An arginine on a helix of bacterial phosphopantetheine adenylyltransferase, an enzyme of coenzyme A synthesis, is the landmark of this site. Beside it lie a hydrophobic patch and the exposed edge of a strand. The binder is a nanobody, and every structure and binding effect described here comes from computation, with nothing measured at the bench.

Target: MSASPLRCEVARLRRTRRASRRAIYPGSFDPVTYGHIDVIERAAHVFDEVIVAVANNIQKKPLFDTRERVAMLLESTKSIKGIRIDVFDGLVIDFAHKNNANVLIRGLRMVSDFEYEFQMALTNRRLAEDIETVFLMPSEGYSFLSSTLIKEAVSLGADVSSFVPEDVAKRLKKRLSSRRRQGA

Starting nanobody: QVQLQESGGGLVQAGGSLRLSCAASGRVSSILVMGWFRQAPGKEREFVATIGLYNDKTYYTDSVKGRFTISRDNAKNTVYLQMNSLKPDDTAVYYCAASNSVTRINTYPSDYDYWGQGTQVTVSS

Predicted starting complex, target first:
Amino acid sequence: MSASPLRCEVARLRRTRRASRRAIYPGSFDPVTYGHIDVIERAAHVFDEVIVAVANNIQKKPLFDTRERVAMLLESTKSIKGIRIDVFDGLVIDFAHKNNANVLIRGLRMVSDFEYEFQMALTNRRLAEDIETVFLMPSEGYSFLSSTLIKEAVSLGADVSSFVPEDVAKRLKKRLSSRRRQGA
Amino acid sequence: QVQLQESGGGLVQAGGSLRLSCAASGRVSSILVMGWFRQAPGKEREFVATIGLYNDKTYYTDSVKGRFTISRDNAKNTVYLQMNSLKPDDTAVYYCAASNSVTRINTYPSDYDYWGQGTQVTVSS
Repeated sequence: MSASPLRCEVARLRRTRRASRRAIYPGSFDPVTYGHIDVIERAAHVFDEVIVAVANNIQKKPLFDTRERVAMLLESTKSIKGIRIDVFDGLVIDFAHKNNANVLIRGLRMVSDFEYEFQMALTNRRLAEDIETVFLMPSEGYSFLSSTLIKEAVSLGADVSSFVPEDVAKRLKKRLSSRRRQGA
Repeated sequence: QVQLQESGGGLVQAGGSLRLSCAASGRVSSILVMGWFRQAPGKEREFVATIGLYNDKTYYTDSVKGRFTISRDNAKNTVYLQMNSLKPDDTAVYYCAASNSVTRINTYPSDYDYWGQGTQVTVSS
């Protein structure tokens, strides 16, 4: 008589006792960076499912359209289990409710991000008290990355291959080289 | 919201061909995946084919591989299912489906947010 049946029963009971933990990681991802990927991977170790939620109708004109941003995300995260990629419109708390998710994930890169993220978290709590904001810090090497900084660097001719996946770097160079040629 | 409207079903003899169309309207810019399912009488709805609108990659259930081709016209927000070498076992109601979500490969009905009304395909022997 082995302990295998007892261990299977204990594992089954533990699964039925814990509620599925689903979290939303919202953003523009225009484009995705290693900082975003690091947060996604860290979140996937903490939660049962992570929804990487791409904002569809952002106020600033994005460099890449929604499907392009999704394509880069999917390629960049293909080795990460327990995630899916969704597109959403409107308030992130409404999206979270629709998806039965009670956690919003934000990446906290630098102290200067904290004030904005803190105010956003308080606003979301006032609008939906059942939803908590969780901050995840990217690895030290990625704490300074922003899509805006990377786009500016590429437009000035910098090599950003250490900050974004190769596919993303190629797309950035192609897109911003056309703009630079036209602007010249 | 998104509305889906299928067309192109009908009666065809075994060995024949049909082309199904599915036109999407509404908030189509948020759709990431479109696909086809089918349901024969007394059976569960089963996956037929899917296409990722973000990369045009396609996936098929084994029983239709080599006979069916899913494709799309991005300008018209329409996907097609070209069905060749039809068999009586292909007789079913064919449903178009669409999703704002991508996992690995969207092959389960629960992976899809929007559904059409269905179009009947009948293959006579």

Numbering runs sequentially along each chain, without an antibody scheme. The arginine is target Arg67, approached by the binder's CDR1 and CDR2 loops, while CDR3 pairs with the target strand at Ile85 and Val87. Every substitution is in the binder, and each mutant is made from, and compared with, the best design so far.

In CDR1, Ile31 makes a backbone hydrogen bond to target Arg67. What does I31L do?

Prediction: Binding is essentially unchanged, so isoleucine stays. Leucine makes the same bond, which probably depends little on side-chain branching.

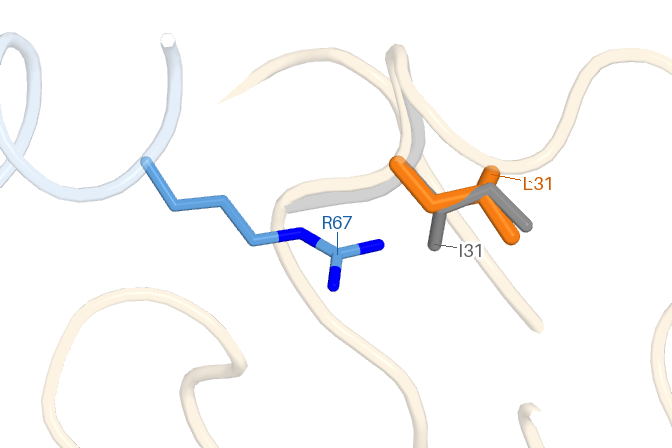
I31L by target Arg67, with the old binder laid onto the new pose, the old side chain gray, the new one orange and target residues blue. Here and below, any dashes link polar atoms that lie close in one sampled model; only those that persist from model to model count as bonds in the text.

Ser29 hydrogen-bonds to target Asn56, and Ser101, in CDR3, to target Asp86. How does S29T/S101E fare?

Prediction: The mutant is a poorer predicted binder and is dropped. Thr29 keeps its bond. Glu101 gains a salt bridge with target Arg84 but puts negative charge beside Asp86. Repulsion may outweigh attraction, though neither substitution is tested alone.

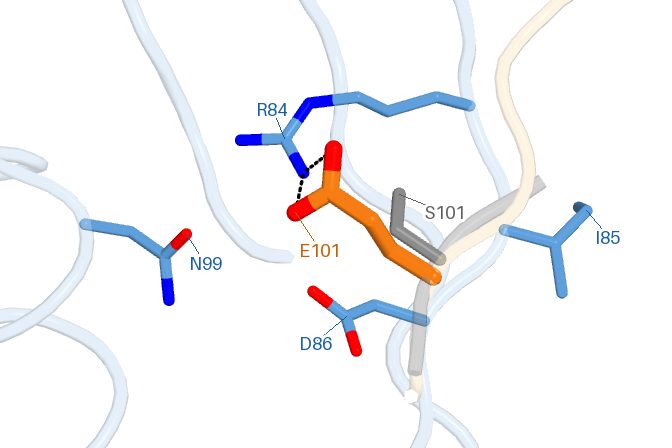
S101E with target Arg84, Ile85 and Asp86.

Leu32 of CDR1 rests against target Val70 and Val87. What follows from L32R?

Prediction: It is predicted to diminish binding greatly, and leucine stays. No reliable pose emerges. A long, charged side chain probably cannot settle against valines, which offer nothing to compensate for the water it sheds.

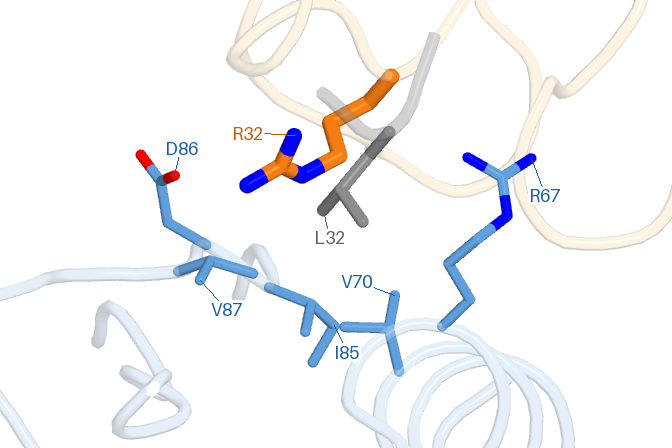
L32R with target Arg67, Val70 and Val87.

In CDR2, Tyr54 lies along the target helix, over Arg67, Val70, Ala71 and Leu74. What about Y54T?

Prediction: This is a poorer predicted binder, so tyrosine remains. Threonine touches Arg67, Val70 and Ala71 but falls short of Leu74, suggesting that the ring's broad coverage matters.

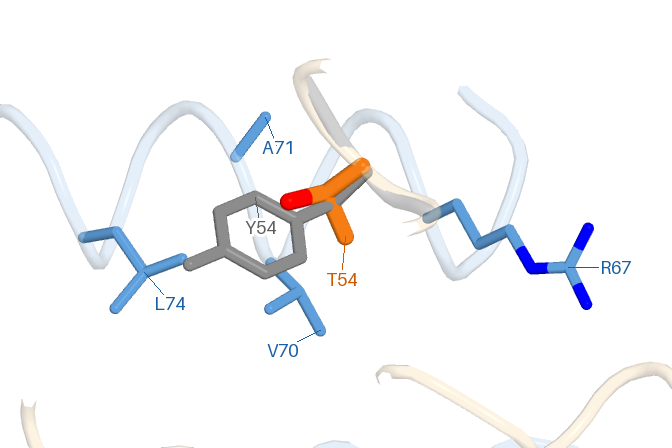
Y54T with target Arg67, Val70, Ala71 and Leu74.

Val28 makes a backbone hydrogen bond to target Arg67, while Arg104, in CDR3, has no lasting contact with the target. What comes of V28T/R104E?

Prediction: Binding stays about level, and neither substitution is kept. Thr28 preserves the backbone bond and Glu104 finds no stable partner, so the interface appears little disturbed.

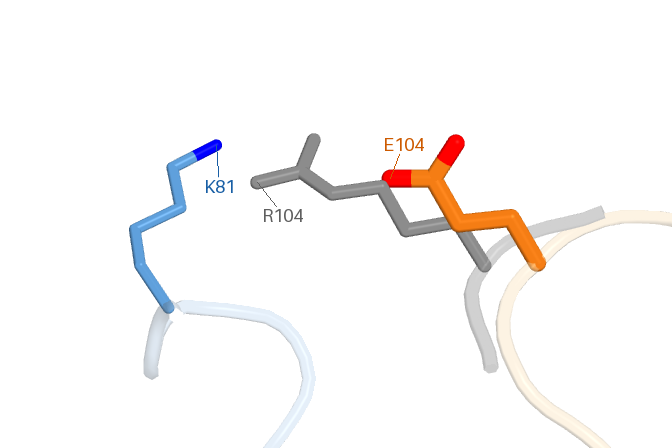
R104E with target Lys81.

Suppose that same unengaged Arg104 becomes aromatic. What does R104Y do?

Prediction: The substitution is predicted to diminish binding and is set aside. Tyrosine makes no lasting contact either, so the contacts leave this loss unexplained.

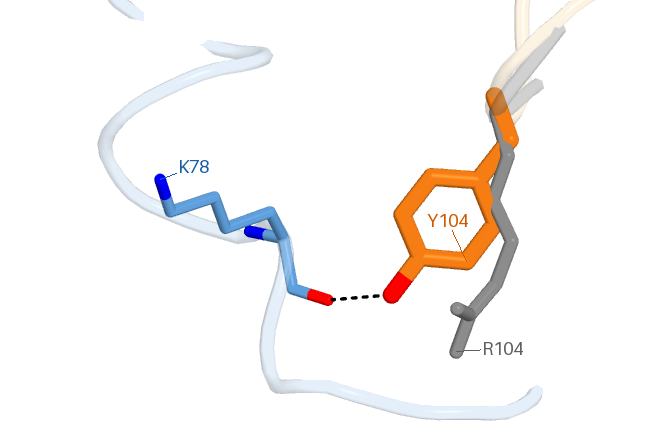
R104Y by target Lys78, with the old binder laid onto the new pose.

Val102 of CDR3 touches target Leu74 and pairs backbone to backbone with target Ile85. How does V102S compare?

Prediction: It is a comparable predicted binder, and valine stays. Serine keeps the backbone pairing but loses Leu74. Binder Arg104 now touches that leucine and hydrogen-bonds to its backbone, perhaps making up the difference.

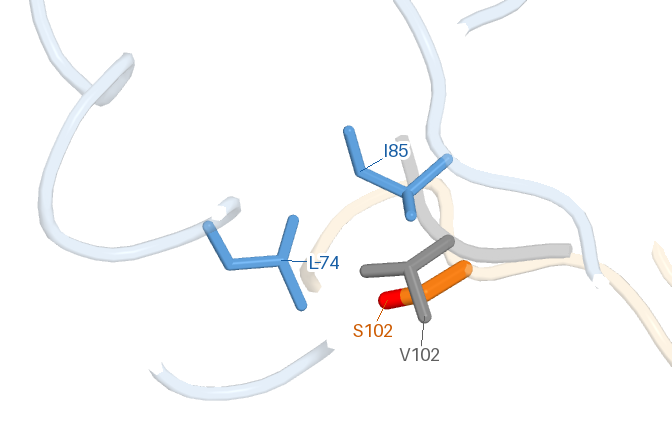
V102S with target Leu74 and Ile85.

Return to Leu32, against target Val70 and Val87. What is the effect of L32I?

Prediction: L32I is predicted to boost binding, and the mutant becomes the best design so far. Isoleucine touches the same valines, and binder Ser101 gains a hydrogen bond to target Arg84. Branching nearer the backbone may fit the patch more snugly or steady the loop.

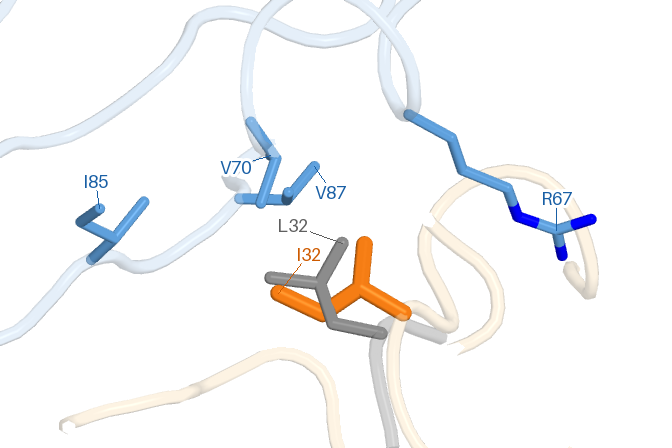
L32I with target Arg67, Val70, Ile85 and Val87.

In this design, Ser30 of CDR1 only grazes target Asn56, Val87 and Asp89. What happens with S30N?

Prediction: The mutant is a better predicted binder and is carried forward. Asn30 hydrogen-bonds to Asn56 and Asp89 and rests on Val87. Its longer amide, both donor and acceptor, seems to reach partners that serine cannot. The gain comes although binder Val28 loses its bond to Arg67, and Ser101 its bond to Arg84.

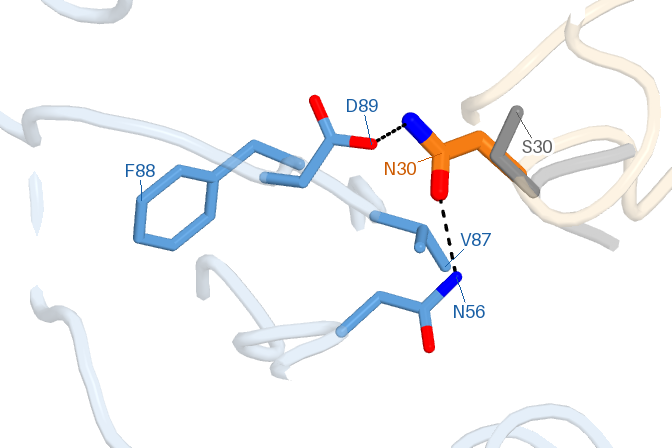
S30N with target Asn56, Val87, Phe88 and Asp89.

Val102 still contacts target Leu74 and Ile85, while Thr103 brushes target Leu74, Ile83 and Arg84. What does V102T/T103R bring?

Prediction: Together they are predicted to boost binding, and both join the best design so far. Thr102 keeps valine's contacts. Arg103 lies against Arg84 and forms a salt bridge with target Glu49, despite the like charges of target Arg22 and Arg84. Binder Ser101 regains its bond to Arg84, and Arg104 bonds to target Thr77. The loop may sit better overall, but neither substitution can be credited separately.

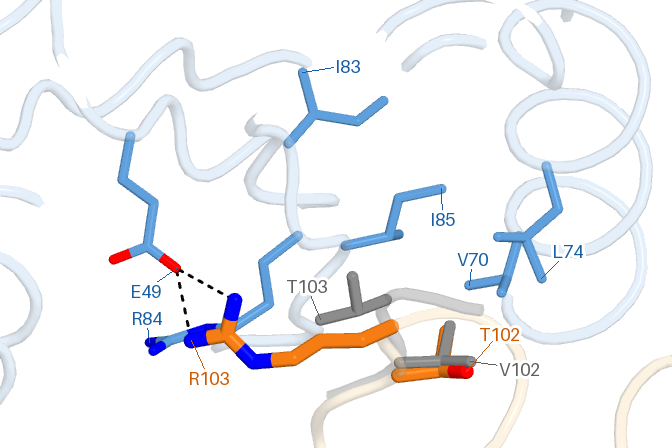
V102T/T103R with target Glu49, Leu74, Arg84 and Ile85.

Ile32 now covers target Val70 and Val87. Where does I32S lead?

Prediction: This is a far poorer predicted binder, with no dependable pose, and isoleucine stays. Small, polar serine presumably leaves the valines uncovered. Taken with the arginine result, this suggests that the position needs hydrophobic bulk.

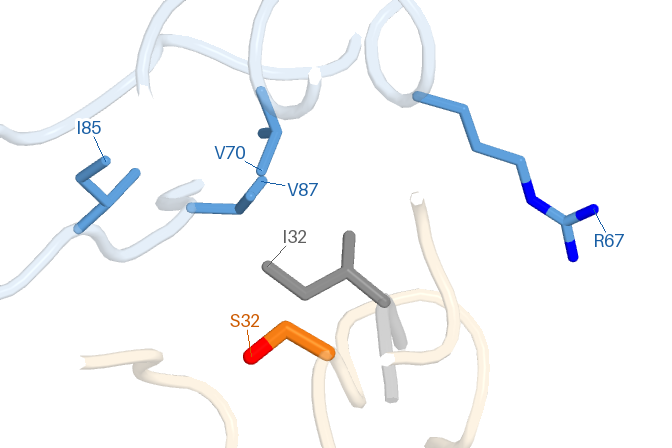
I32S with target Arg67, Val70, Ile85 and Val87.

Ser101 hydrogen-bonds to target Arg84 and Asp86. What does an added methyl group, S101T, do?

Prediction: It is predicted to diminish binding, so serine is retained. Threonine bonds to Asp86 and presses against it but loses Arg84. The extra bulk may hinder placement of the hydroxyl between these opposite charges.

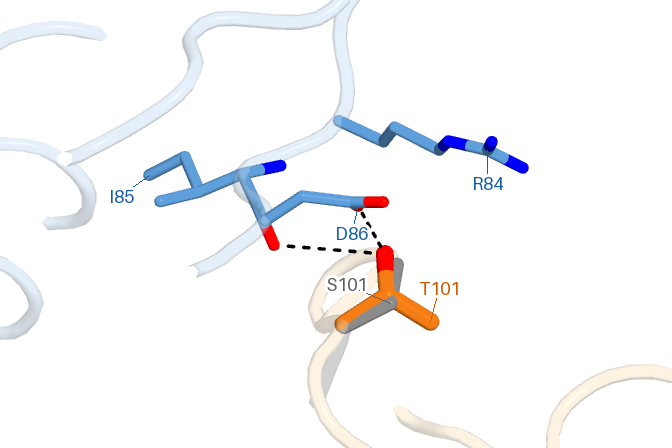
S101T with target Arg84, Ile85 and Asp86.

Arg103 bridges to target Glu49 and lies against target Arg84, near Arg22. What about R103K?

Prediction: Binding hardly moves, and arginine stays. Lysine still touches Arg84 but loses the salt bridge and no longer sits close to Arg22. The bridge may be worth little amid so much positive charge.

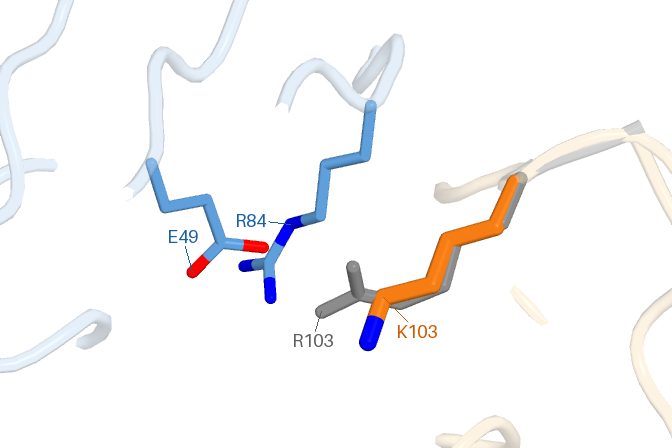
R103K with target Glu49 and Arg84.

Ser29 bonds to target Asn56, and Ser101 to target Arg84 and Asp86. How does S29F/S101K turn out?

Prediction: The pair is predicted to diminish binding sharply and is discarded. No trustworthy pose is found. Phenylalanine has no hydroxyl for Asn56, and lysine would bring length and positive charge beside Arg84. Either or both could be responsible.

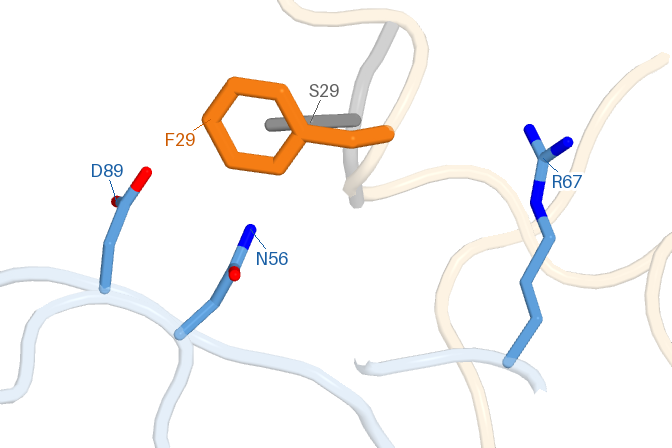
S29F with target Asn56, Arg67 and Asp89, the mutant laid onto the earlier design's pose.

By now Arg104 touches target Leu74 and Lys78, and hydrogen-bonds to Thr77 and to the backbone of both Leu74 and Thr77. What does R104Y do in this setting?

Prediction: It gives a poorer predicted binder, and arginine remains. Tyrosine merely skims Lys78, and binder Ser101 loses its bond to Arg84. A rigid ring probably cannot replace arginine's flexible reach, although tyrosine also fared worse before these contacts existed, so they may be only part of the explanation.

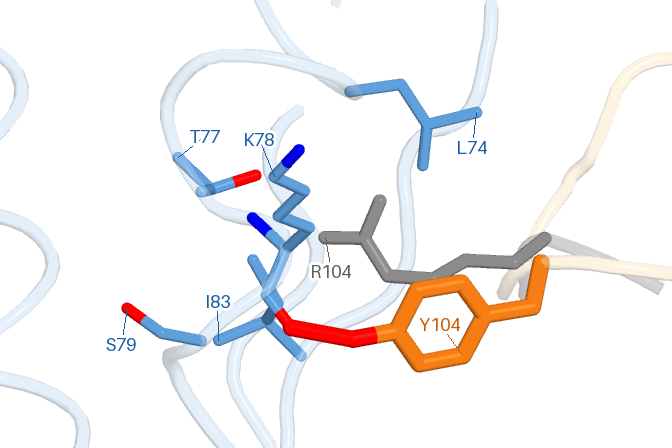
R104Y with target Leu74, Thr77 and Lys78.

Consider Arg103 again, with its contacts to target Glu49 and Arg84. What results from R103P?

Prediction: Binding is about the same, and the substitution is not adopted. Proline has only glancing contact with target Ile83 and Arg84, while binder Ser101 gains packing against Asp86. As with lysine, the salt bridge appears dispensable.

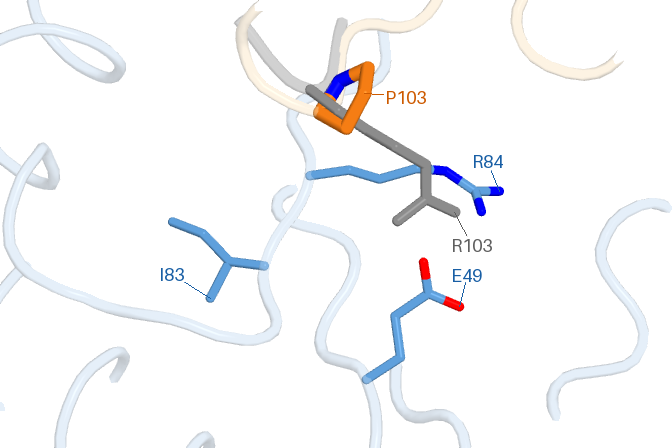
R103P with target Glu49, Ile83 and Arg84.

The best design overall carries S30N/L32I/V102T/T103R. It is a far better predicted binder than the starting nanobody, and its interface is modelled with confidence.

Final nanobody: QVQLQESGGGLVQAGGSLRLSCAASGRVSNIIVMGWFRQAPGKEREFVATIGLYNDKTYYTDSVKGRFTISRDNAKNTVYLQMNSLKPDDTAVYYCAASNSTRRINTYPSDYDYWGQGTQVTVSS

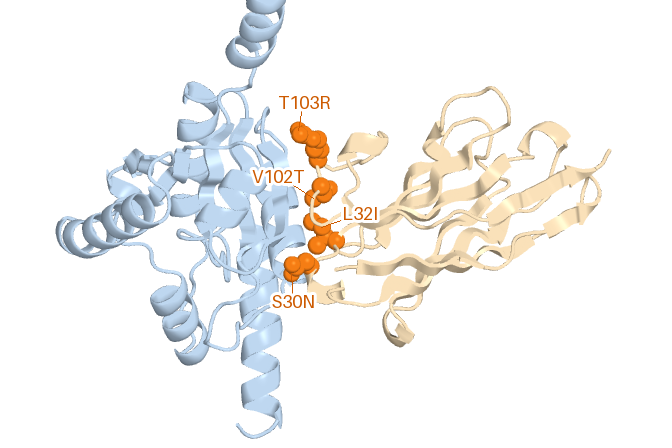
The final complex, with the target pale blue, the binder pale orange and side chains that differ from the start as orange spheres.

What does this target want from a binder? The predictions favor hydrophobic cover for target Val70 and Val87, best supplied by isoleucine at binder position 32, and a broad side chain such as Tyr54 along the helix from Arg67 to Leu74. At the polar rim they favor asparagine at binder position 30, reaching target Asn56 and Asp89, and a small serine at 101, between target Arg84 and Asp86. Arginine is preferred to tyrosine at binder position 104.

Binder Asn100 and Thr102 pair with the target strand through their backbones, and positions 31, 102 and 103 tolerate the alternatives tried. The predictions argue against charged or small polar residues at 32, against shrinking 54 and against enlarging 101. They also suggest judging a salt bridge by its neighbors, since one formed beside like charges may add little.